Designing a nanobody against quinol monooxygenase YgiN

The target is YgiN from Eubacteriales: MIKVVAHNFVRDGCLSEFLAVVKTLVEETNSLDPGCLSYAMYQDLSDPLRVTCIEEWASEETMNSHLKSAHFRKSVEDLLPYCAKPTEASLYKKLF

The starting nanobody, numbered sequentially along its chain, is: EVQLVESGGGLVQAGGSLRLSCVASGITSSPFIWAWYRQPPGNERDWVATIIGDTPLYADSVKGRFTVSRDNAKNTLYLQMNSLEPEDTATYYCWDGRHSIWGQGTLVTVSS

Structure prediction before any mutation:
Amino acid sequence: MIKVVAHNFVRDGCLSEFLAVVKTLVEETNSLDPGCLSYAMYQDLSDPLRVTCIEEWASEETMNSHLKSAHFRKSVEDLLPYCAKPTEASLYKKLF
Amino acid sequence: EVQLVESGGGLVQAGGSLRLSCVASGITSSPFIWAWYRQPPGNERDWVATIIGDTPLYADSVKGRFTVSRDNAKNTLYLQMNSLEPEDTATYYCWDGRHSIWGQGTLVTVSS
Repeated sequence: MIKVVAHNFVRDGCLSEFLAVVKTLVEETNSLDPGCLSYAMYQDLSDPLRVTCIEEWASEETMNSHLKSAHFRKSVEDLLPYCAKPTEASLYKKLF
Repeated sequence: EVQLVESGGGLVQAGGSLRLSCVASGITSSPFIWAWYRQPPGNERDWVATIIGDTPLYADSVKGRFTVSRDNAKNTLYLQMNSLEPEDTATYYCWDGRHSIWGQGTLVTVSS
């Protein structure tokens, strides 16, 4: 099981456009990607332009299949104009 | 202390090729998200390519001409640039998506 935390930094004035793209990504990931255990977007309570994807994958193999999917690759390209800086991401294994 | 050092920039004729390297030091493993950006003279920094794990992604302006790759044993990110155009002239920067750090940049100049 792999946990992913991916922080996005939305460009001022672009939140609605950003959210529209990531809403579709979340829906498609949950419906199309085998081994997706959890995939959701969260908005920071203090900074509405910080939007974080928190994900769980059954295995590295299932996560890698998601990264290669057409819906993920399209969303990355579609989000570029709406982001102020690059996405930061960390991967974790569960310890207990 | 994590540092990124880019190399391989230089002067090249239009139509030519160049390979950039970015070596990460002060880390125990290569970043999962690694990227190349470029800053043309007098302009903002633009995205060029990202590698997520082993999955590459490209800006439309470089798709088909540039290839991003990684060698995790050497903690090195590469950018192979083919069919270079004068518009590719820029300082190229490496970005580490885990530690949120930039390298110092390497200048690429494409002459016509």

Every structure and outcome here is a computed view of the interface, with no laboratory measurement behind it.

Trial 1. The binder's D54, in CDR2, has no lasting contact with the target. What does D54E do?

Prediction: Computed binding is about level, and the starting design stays. The longer acid finds no steady partner either, though the binder's W95 now rests against the target's E88.

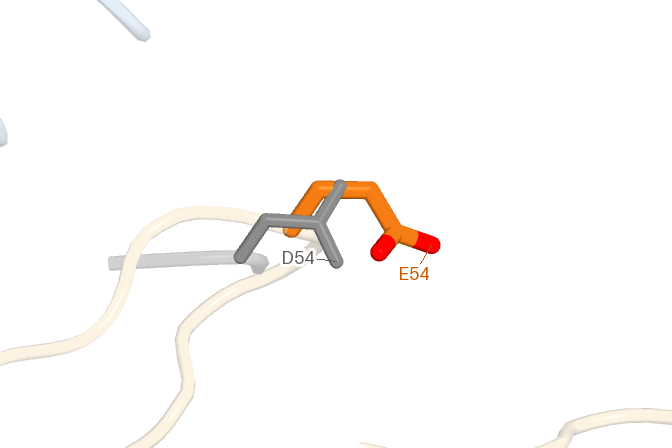
D54E, with no target residue near enough to draw; close-ups show old side chains in gray, new ones in orange and target residues in blue. These views use one predicted model apiece and draw its polar contacts as dashes; the description keeps to bonds found in a majority of the models.

Trial 2. The binder's I33 lies against the target's A89, Y58 grazes the target's E77, and G97 makes a backbone-to-backbone hydrogen bond with A89. How do I33M, Y58K and G97K fare together?

Prediction: The variant comes out far behind, with no reliable placement on the target. A lysine at 97 may crowd the backbone pairing, but any of the substitutions could be responsible.

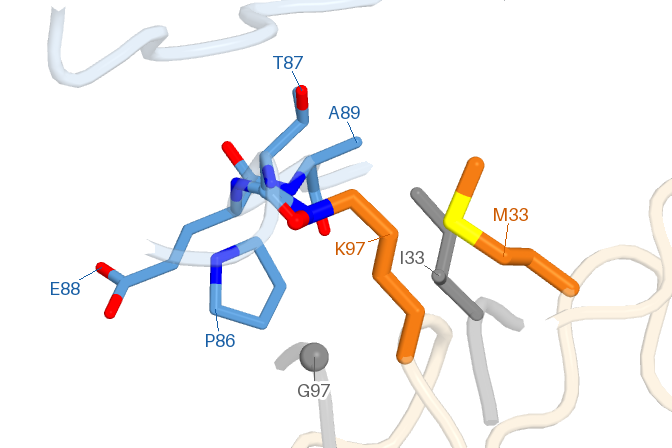
G97K and I33M beside target residues P86 to A89.

Trial 3. The binder's P56 brushes the target's R73, while G97, in CDR3, pairs with the strand at A89. What follows from P56L and G97F?

Prediction: Computed binding goes down sharply, and the binding mode is uncertain. Glycine lets backbones approach closely, so a ring here plausibly obstructs the pairing.

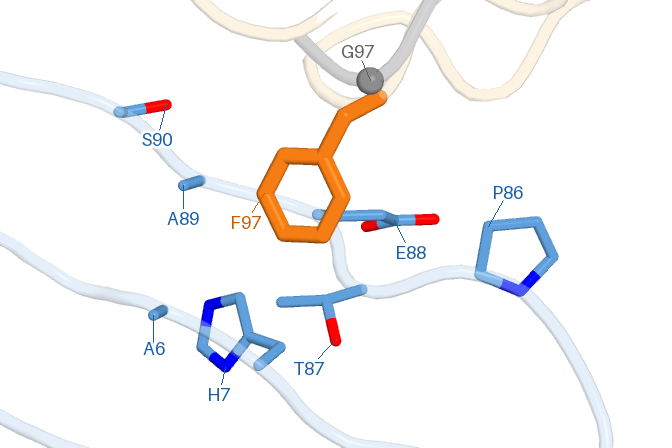
G97F laid onto the earlier pose, near target residues P86 to S90.

Trial 4. The binder's I52 nestles against the target's L67 and F72, Y58 skims E77, and R98 lightly touches A89 and S90. What about I52R, Y58W and R98A?

Prediction: Predicted affinity falls steeply, and no dependable pose emerges. Pushing a charge into the hydrophobic patch at L67 and F72 is a likely cost, though it is not tested alone.

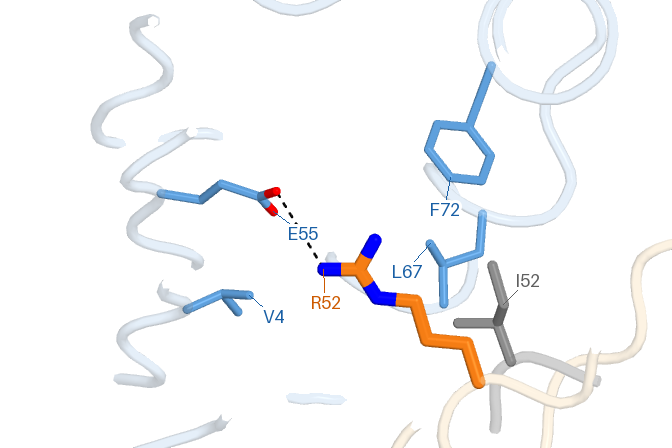
I52R with target residues V4, L67 and F72.

Trial 5. The binder's F32, in CDR1, contacts the target's M63, L67 and L91, and L57 leans on R73 and V76. How does the complex respond to F32L and L57Q?

Prediction: The pair is predicted to destabilize it greatly, leaving the pose unresolved. One side chain shrinks and the other turns polar, so both may give up hydrophobic contact.

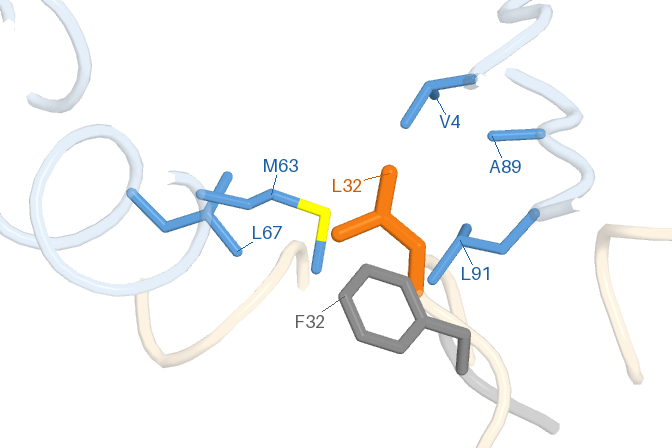
F32L among target residues M63, L67, A89 and L91.

Trial 6. Besides F32 in its hydrophobic patch, the binder has W95 against the target's P86, and S100 touching and hydrogen-bonding to E88. Where do F32L, W95V and S100Y leave it?

Prediction: Far behind, without a trustworthy pose. Leucine and valine probably cover less surface than the rings they replace, and tyrosine may be too large at 100.

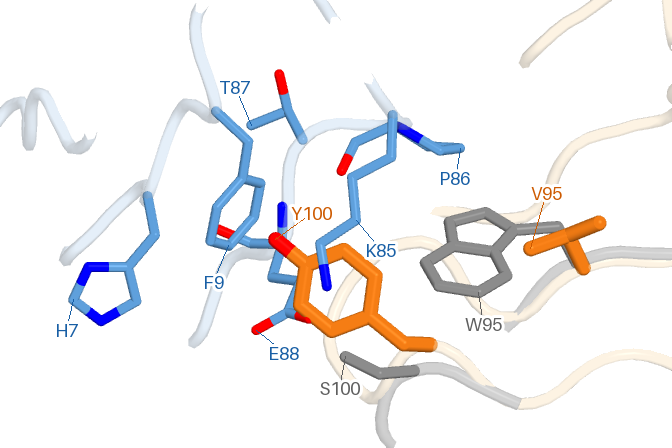
S100Y and W95V laid onto the earlier pose, near target residues K85 to E88.

Trial 7. The binder's T55, in CDR2, sits against the target's L67 and K68. What does T55S change?

Prediction: Predicted affinity rises, making this the best design so far. S55 still touches L67 and now hydrogen-bonds to its backbone and to the target's R73. Dropping threonine's methyl group seems to let the hydroxyl reach these partners.

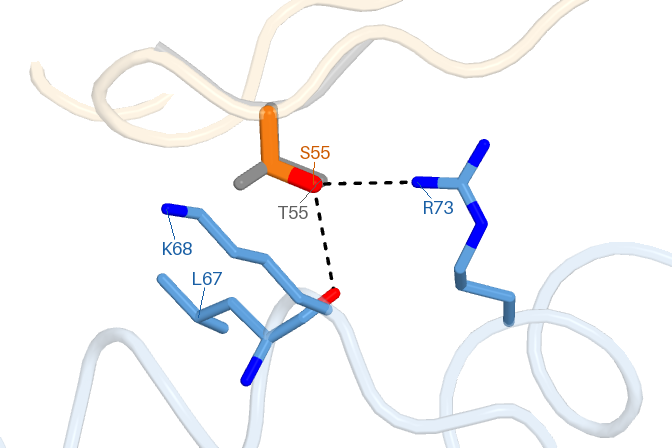
T55S with target residues L67, K68 and R73.

Trial 8. The binder's G53 has no regular partner, and the backbone of P56 now hydrogen-bonds to the target's R73. What happens with G53R and P56I?

Prediction: Computed binding goes up, and both substitutions are carried forward. R53 forms a salt bridge with the target's E60, and I56 keeps the backbone bond. The binder's F32, W47 and S55 also gain contact with A89, E77 and K68, respectively. The charge pairing is an appealing explanation, but I56 may contribute.

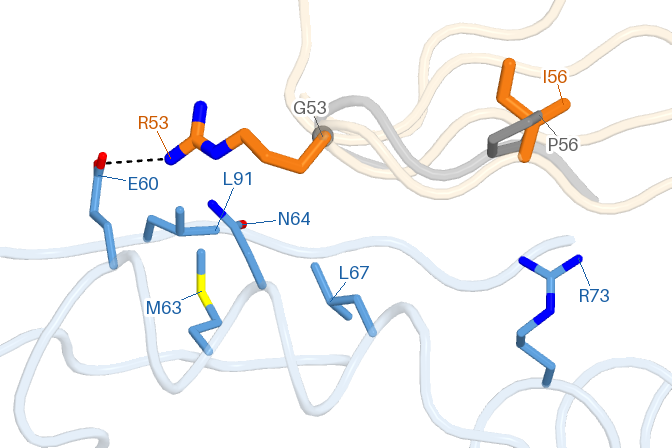
G53R and P56I near target residues E60, L67 and R73.

Trial 9. The binder's R53 pairs with the target's E60, G97 with A89, and S100 with E88. What is the effect of R53Y, G97F and S100R?

Prediction: They are predicted to destabilize the complex severely, and its arrangement becomes uncertain. Tyrosine cannot form the salt bridge, and phenylalanine may again crowd the strand.

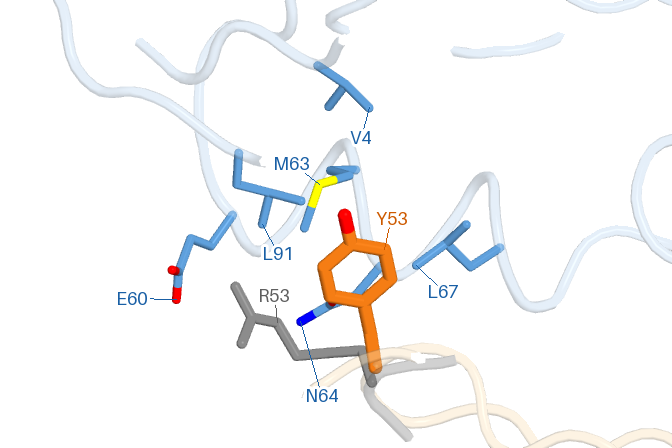
R53Y laid onto the earlier pose, near target residues E60, M63, N64 and L67.

Trial 10. Between R53, bridged to the target's E60, and S55, bonded to L67 and R73, the binder's D54 just reaches K68. How do R53G, D54E and S55T compare with the best design so far?

Prediction: They come out far behind. G53 has no steady contact, E54 only grazes the target's N64, and T55 touches L67 and K68 without hydrogen bonding. The binder's F32 and W47 also lose A89 and E77. The missing polar links probably matter most.

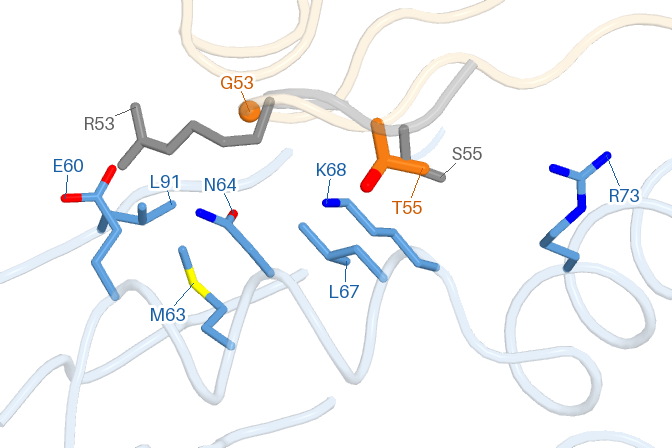
S55T and R53G near target residues E60, L67, K68 and R73.

Trial 11. What if R53G and S55T replace those same partners of the target's E60, L67 and R73, with the binder's D54 left alone?

Prediction: Predicted affinity again falls a long way, so the drop does not require D54E. The salt bridge and serine's hydrogen bonds disappear, as does the bond from the binder's I56 to R73. Keeping I56 evidently cannot make up for reverting its neighbors.

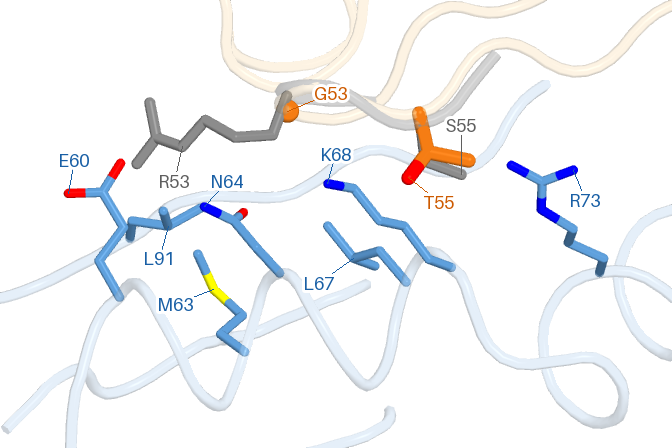
S55T and R53G with target residues E60, N64, L67 and R73.

Trial 12. The binder's F32 touches the target's M63, L67, A89 and L91, D54 brushes K68, and L57 lies along R73 and V76. What comes of F32H, D54E and L57N?

Prediction: Computed binding goes down heavily, and the nanobody docks differently. H32 bonds to the backbone of A89 and touches L91, E54 has no stable partner, and N57 moves to the target's N64. Polar replacements seem unable to hold the original hydrophobic fit.

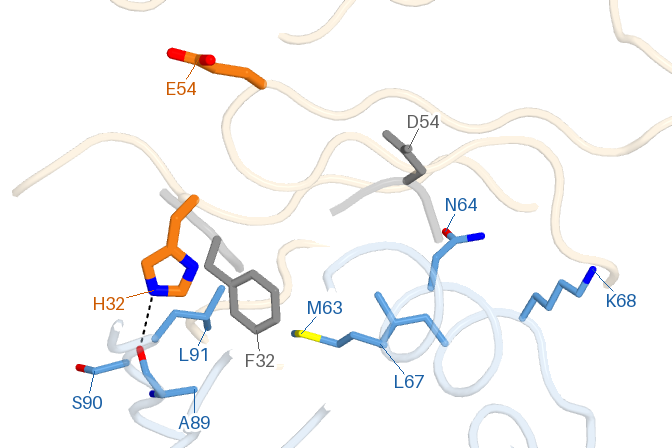
F32H and D54E near target residues M63, L67, A89 and L91.

Trial 13. The binder's Y58 skims the target's E77, R98 rests on S90, and S100 hydrogen-bonds to E88. What do Y58T, R98Q and S100A bring?

Prediction: The variant comes out ahead and becomes the best design so far. T58 still grazes E77, Q98 only brushes A89 and S90, and A100 touches E88 without the hydrogen bond. The binder's W95 loses contact with T87. These contacts do not explain the gain.

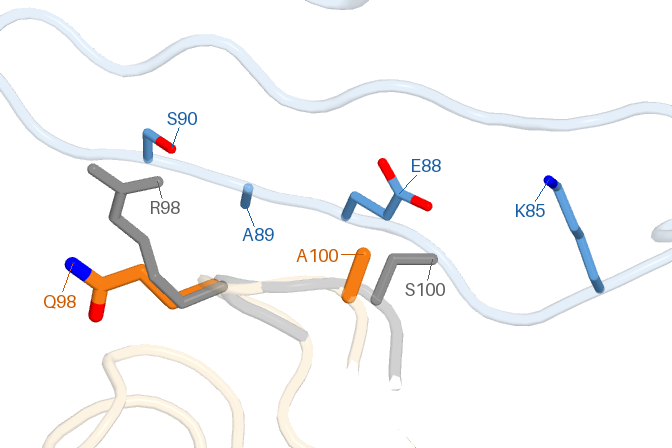
S100A and R98Q beside target residues E88, A89 and S90.

Trial 14. The binder's S55 contacts the target's L67 and K68 and hydrogen-bonds to L67 and R73. What does S55G do?

Prediction: This single substitution is predicted to destabilize the complex strongly. G55 scarcely reaches L67 and K68, and the binder's I56 loses its bond to R73. Taken with threonine, this suggests the site needs a hydroxyl on a very small side chain.

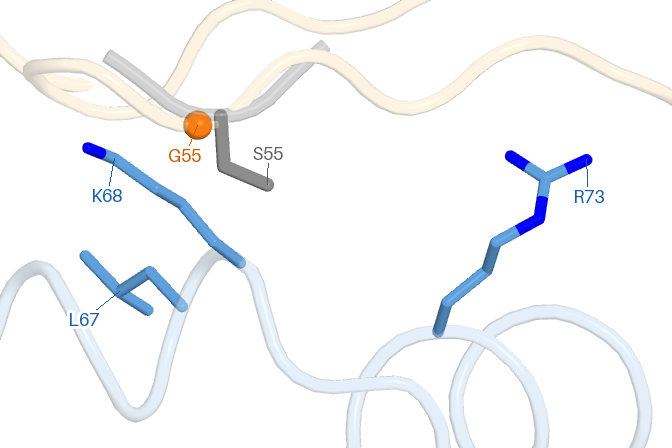
S55G with target residues L67, K68 and R73.

Trial 15. The binder's F32 spans the target's M63, L67, A89 and L91, with I33 also against A89. How do F32I and I33V fare?

Prediction: Predicted affinity falls markedly. I32 retains only L91, and V33 makes glancing contact with A89 and L91. The binder's W47, L57 and D60 gain contacts along the target's F72 to E77, but I52 loses F72 and S55 loses its hydrogen bonds. Smaller CDR1 side chains apparently let the interface shift.

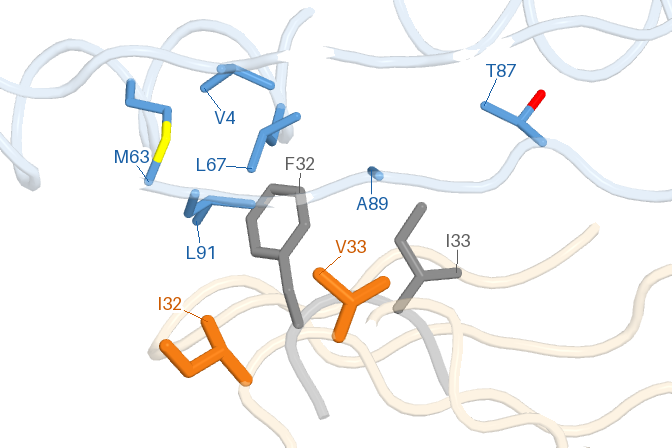
F32I and I33V near target residues M63, L67, A89 and L91.

Trial 16. The binder's F32 occupies that same patch, D54 lightly meets the target's N64 and K68, and A100 touches E88. What results from F32R, D54T and A100L?

Prediction: Computed binding goes far down, with no convincing pose. Arginine's charge is probably a poor match for the nonpolar surroundings of position 32, although the other substitutions may add to the loss.

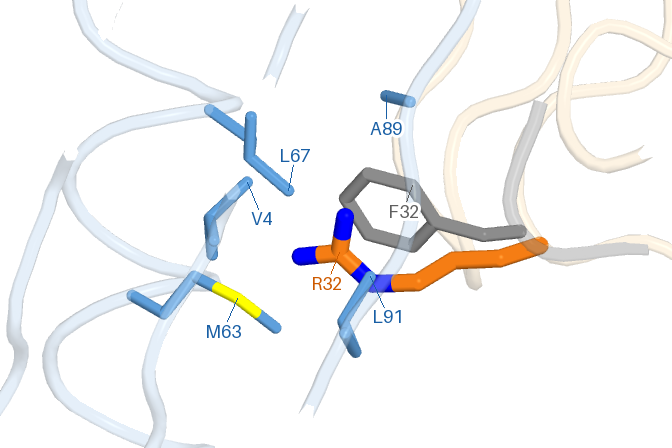
F32R laid onto the earlier pose, among target residues M63, L67, A89 and L91.

Trial 17. The binder's R53 bridges to the target's E60 and touches L67, S55 bonds to L67 and R73, and G97 pairs with A89. What about R53K, S55Y and G97E?

Prediction: The variant comes out far behind and cannot be placed reliably. Lysine preserves the charge, so added bulk at 55 and 97 seems the likelier cause.

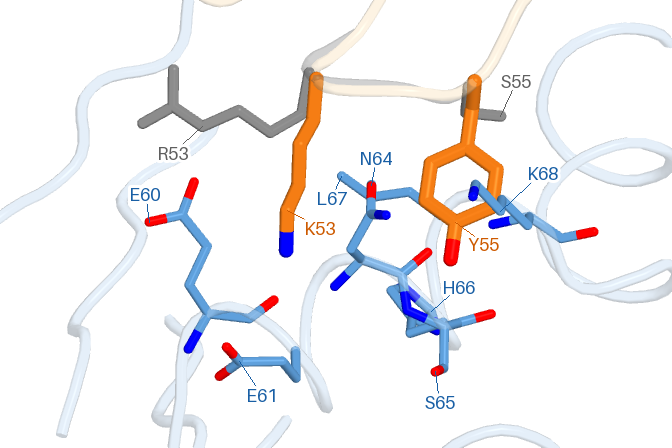
R53K and S55Y laid onto the earlier pose, near target residues E60, N64, L67 and K68.

The best design overall comes from trial 13 and carries G53R, T55S, P56I, Y58T, R98Q and S100A. It finishes far ahead of the start in the prediction, with a confidently modelled interface.

Its sequence is: EVQLVESGGGLVQAGGSLRLSCVASGITSSPFIWAWYRQPPGNERDWVATIIRDSILTADSVKGRFTVSRDNAKNTLYLQMNSLEPEDTATYYCWDGQHAIWGQGTLVTVSS

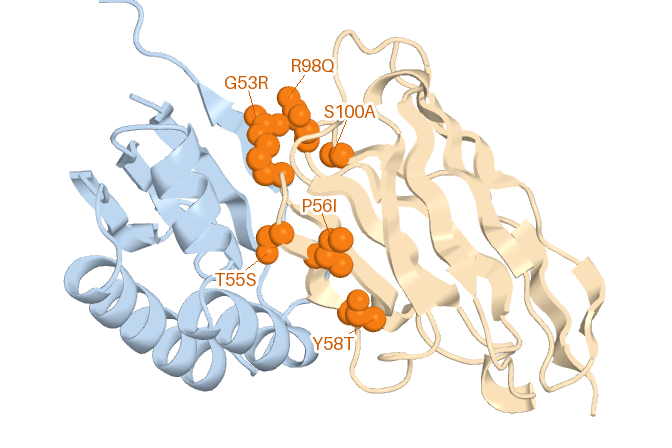
The final complex, with the target pale blue, the binder pale orange and side chains that differ from the start as orange spheres.

The predictions favor a binder that covers both the target's helices and its strand around A89. Hydrophobic contact comes from the binder's F32 against M63, L67, A89 and L91, I33 against A89, I52 against L67 and F72, and L57 against R73 and V76. The binder's Y37, W95 and W102 gather around the target's P86, and W47 covers E77 and L80.

For polar contacts, the predictions favor arginine at binder position 53, facing the target's E60, and serine at 55, bonding to L67 and R73. The serine has the clearest support, since single substitutions test it. Glycine at 97 appears to suit backbone pairing with A89, while the hydrogen bond from position 100 to E88 can be spared.

They disfavor threonine or glycine at 55. Replacing F32, adding a side chain at 97, or putting polar or charged residues at 52 or 57 also looks best avoided, although each was tried only alongside other substitutions.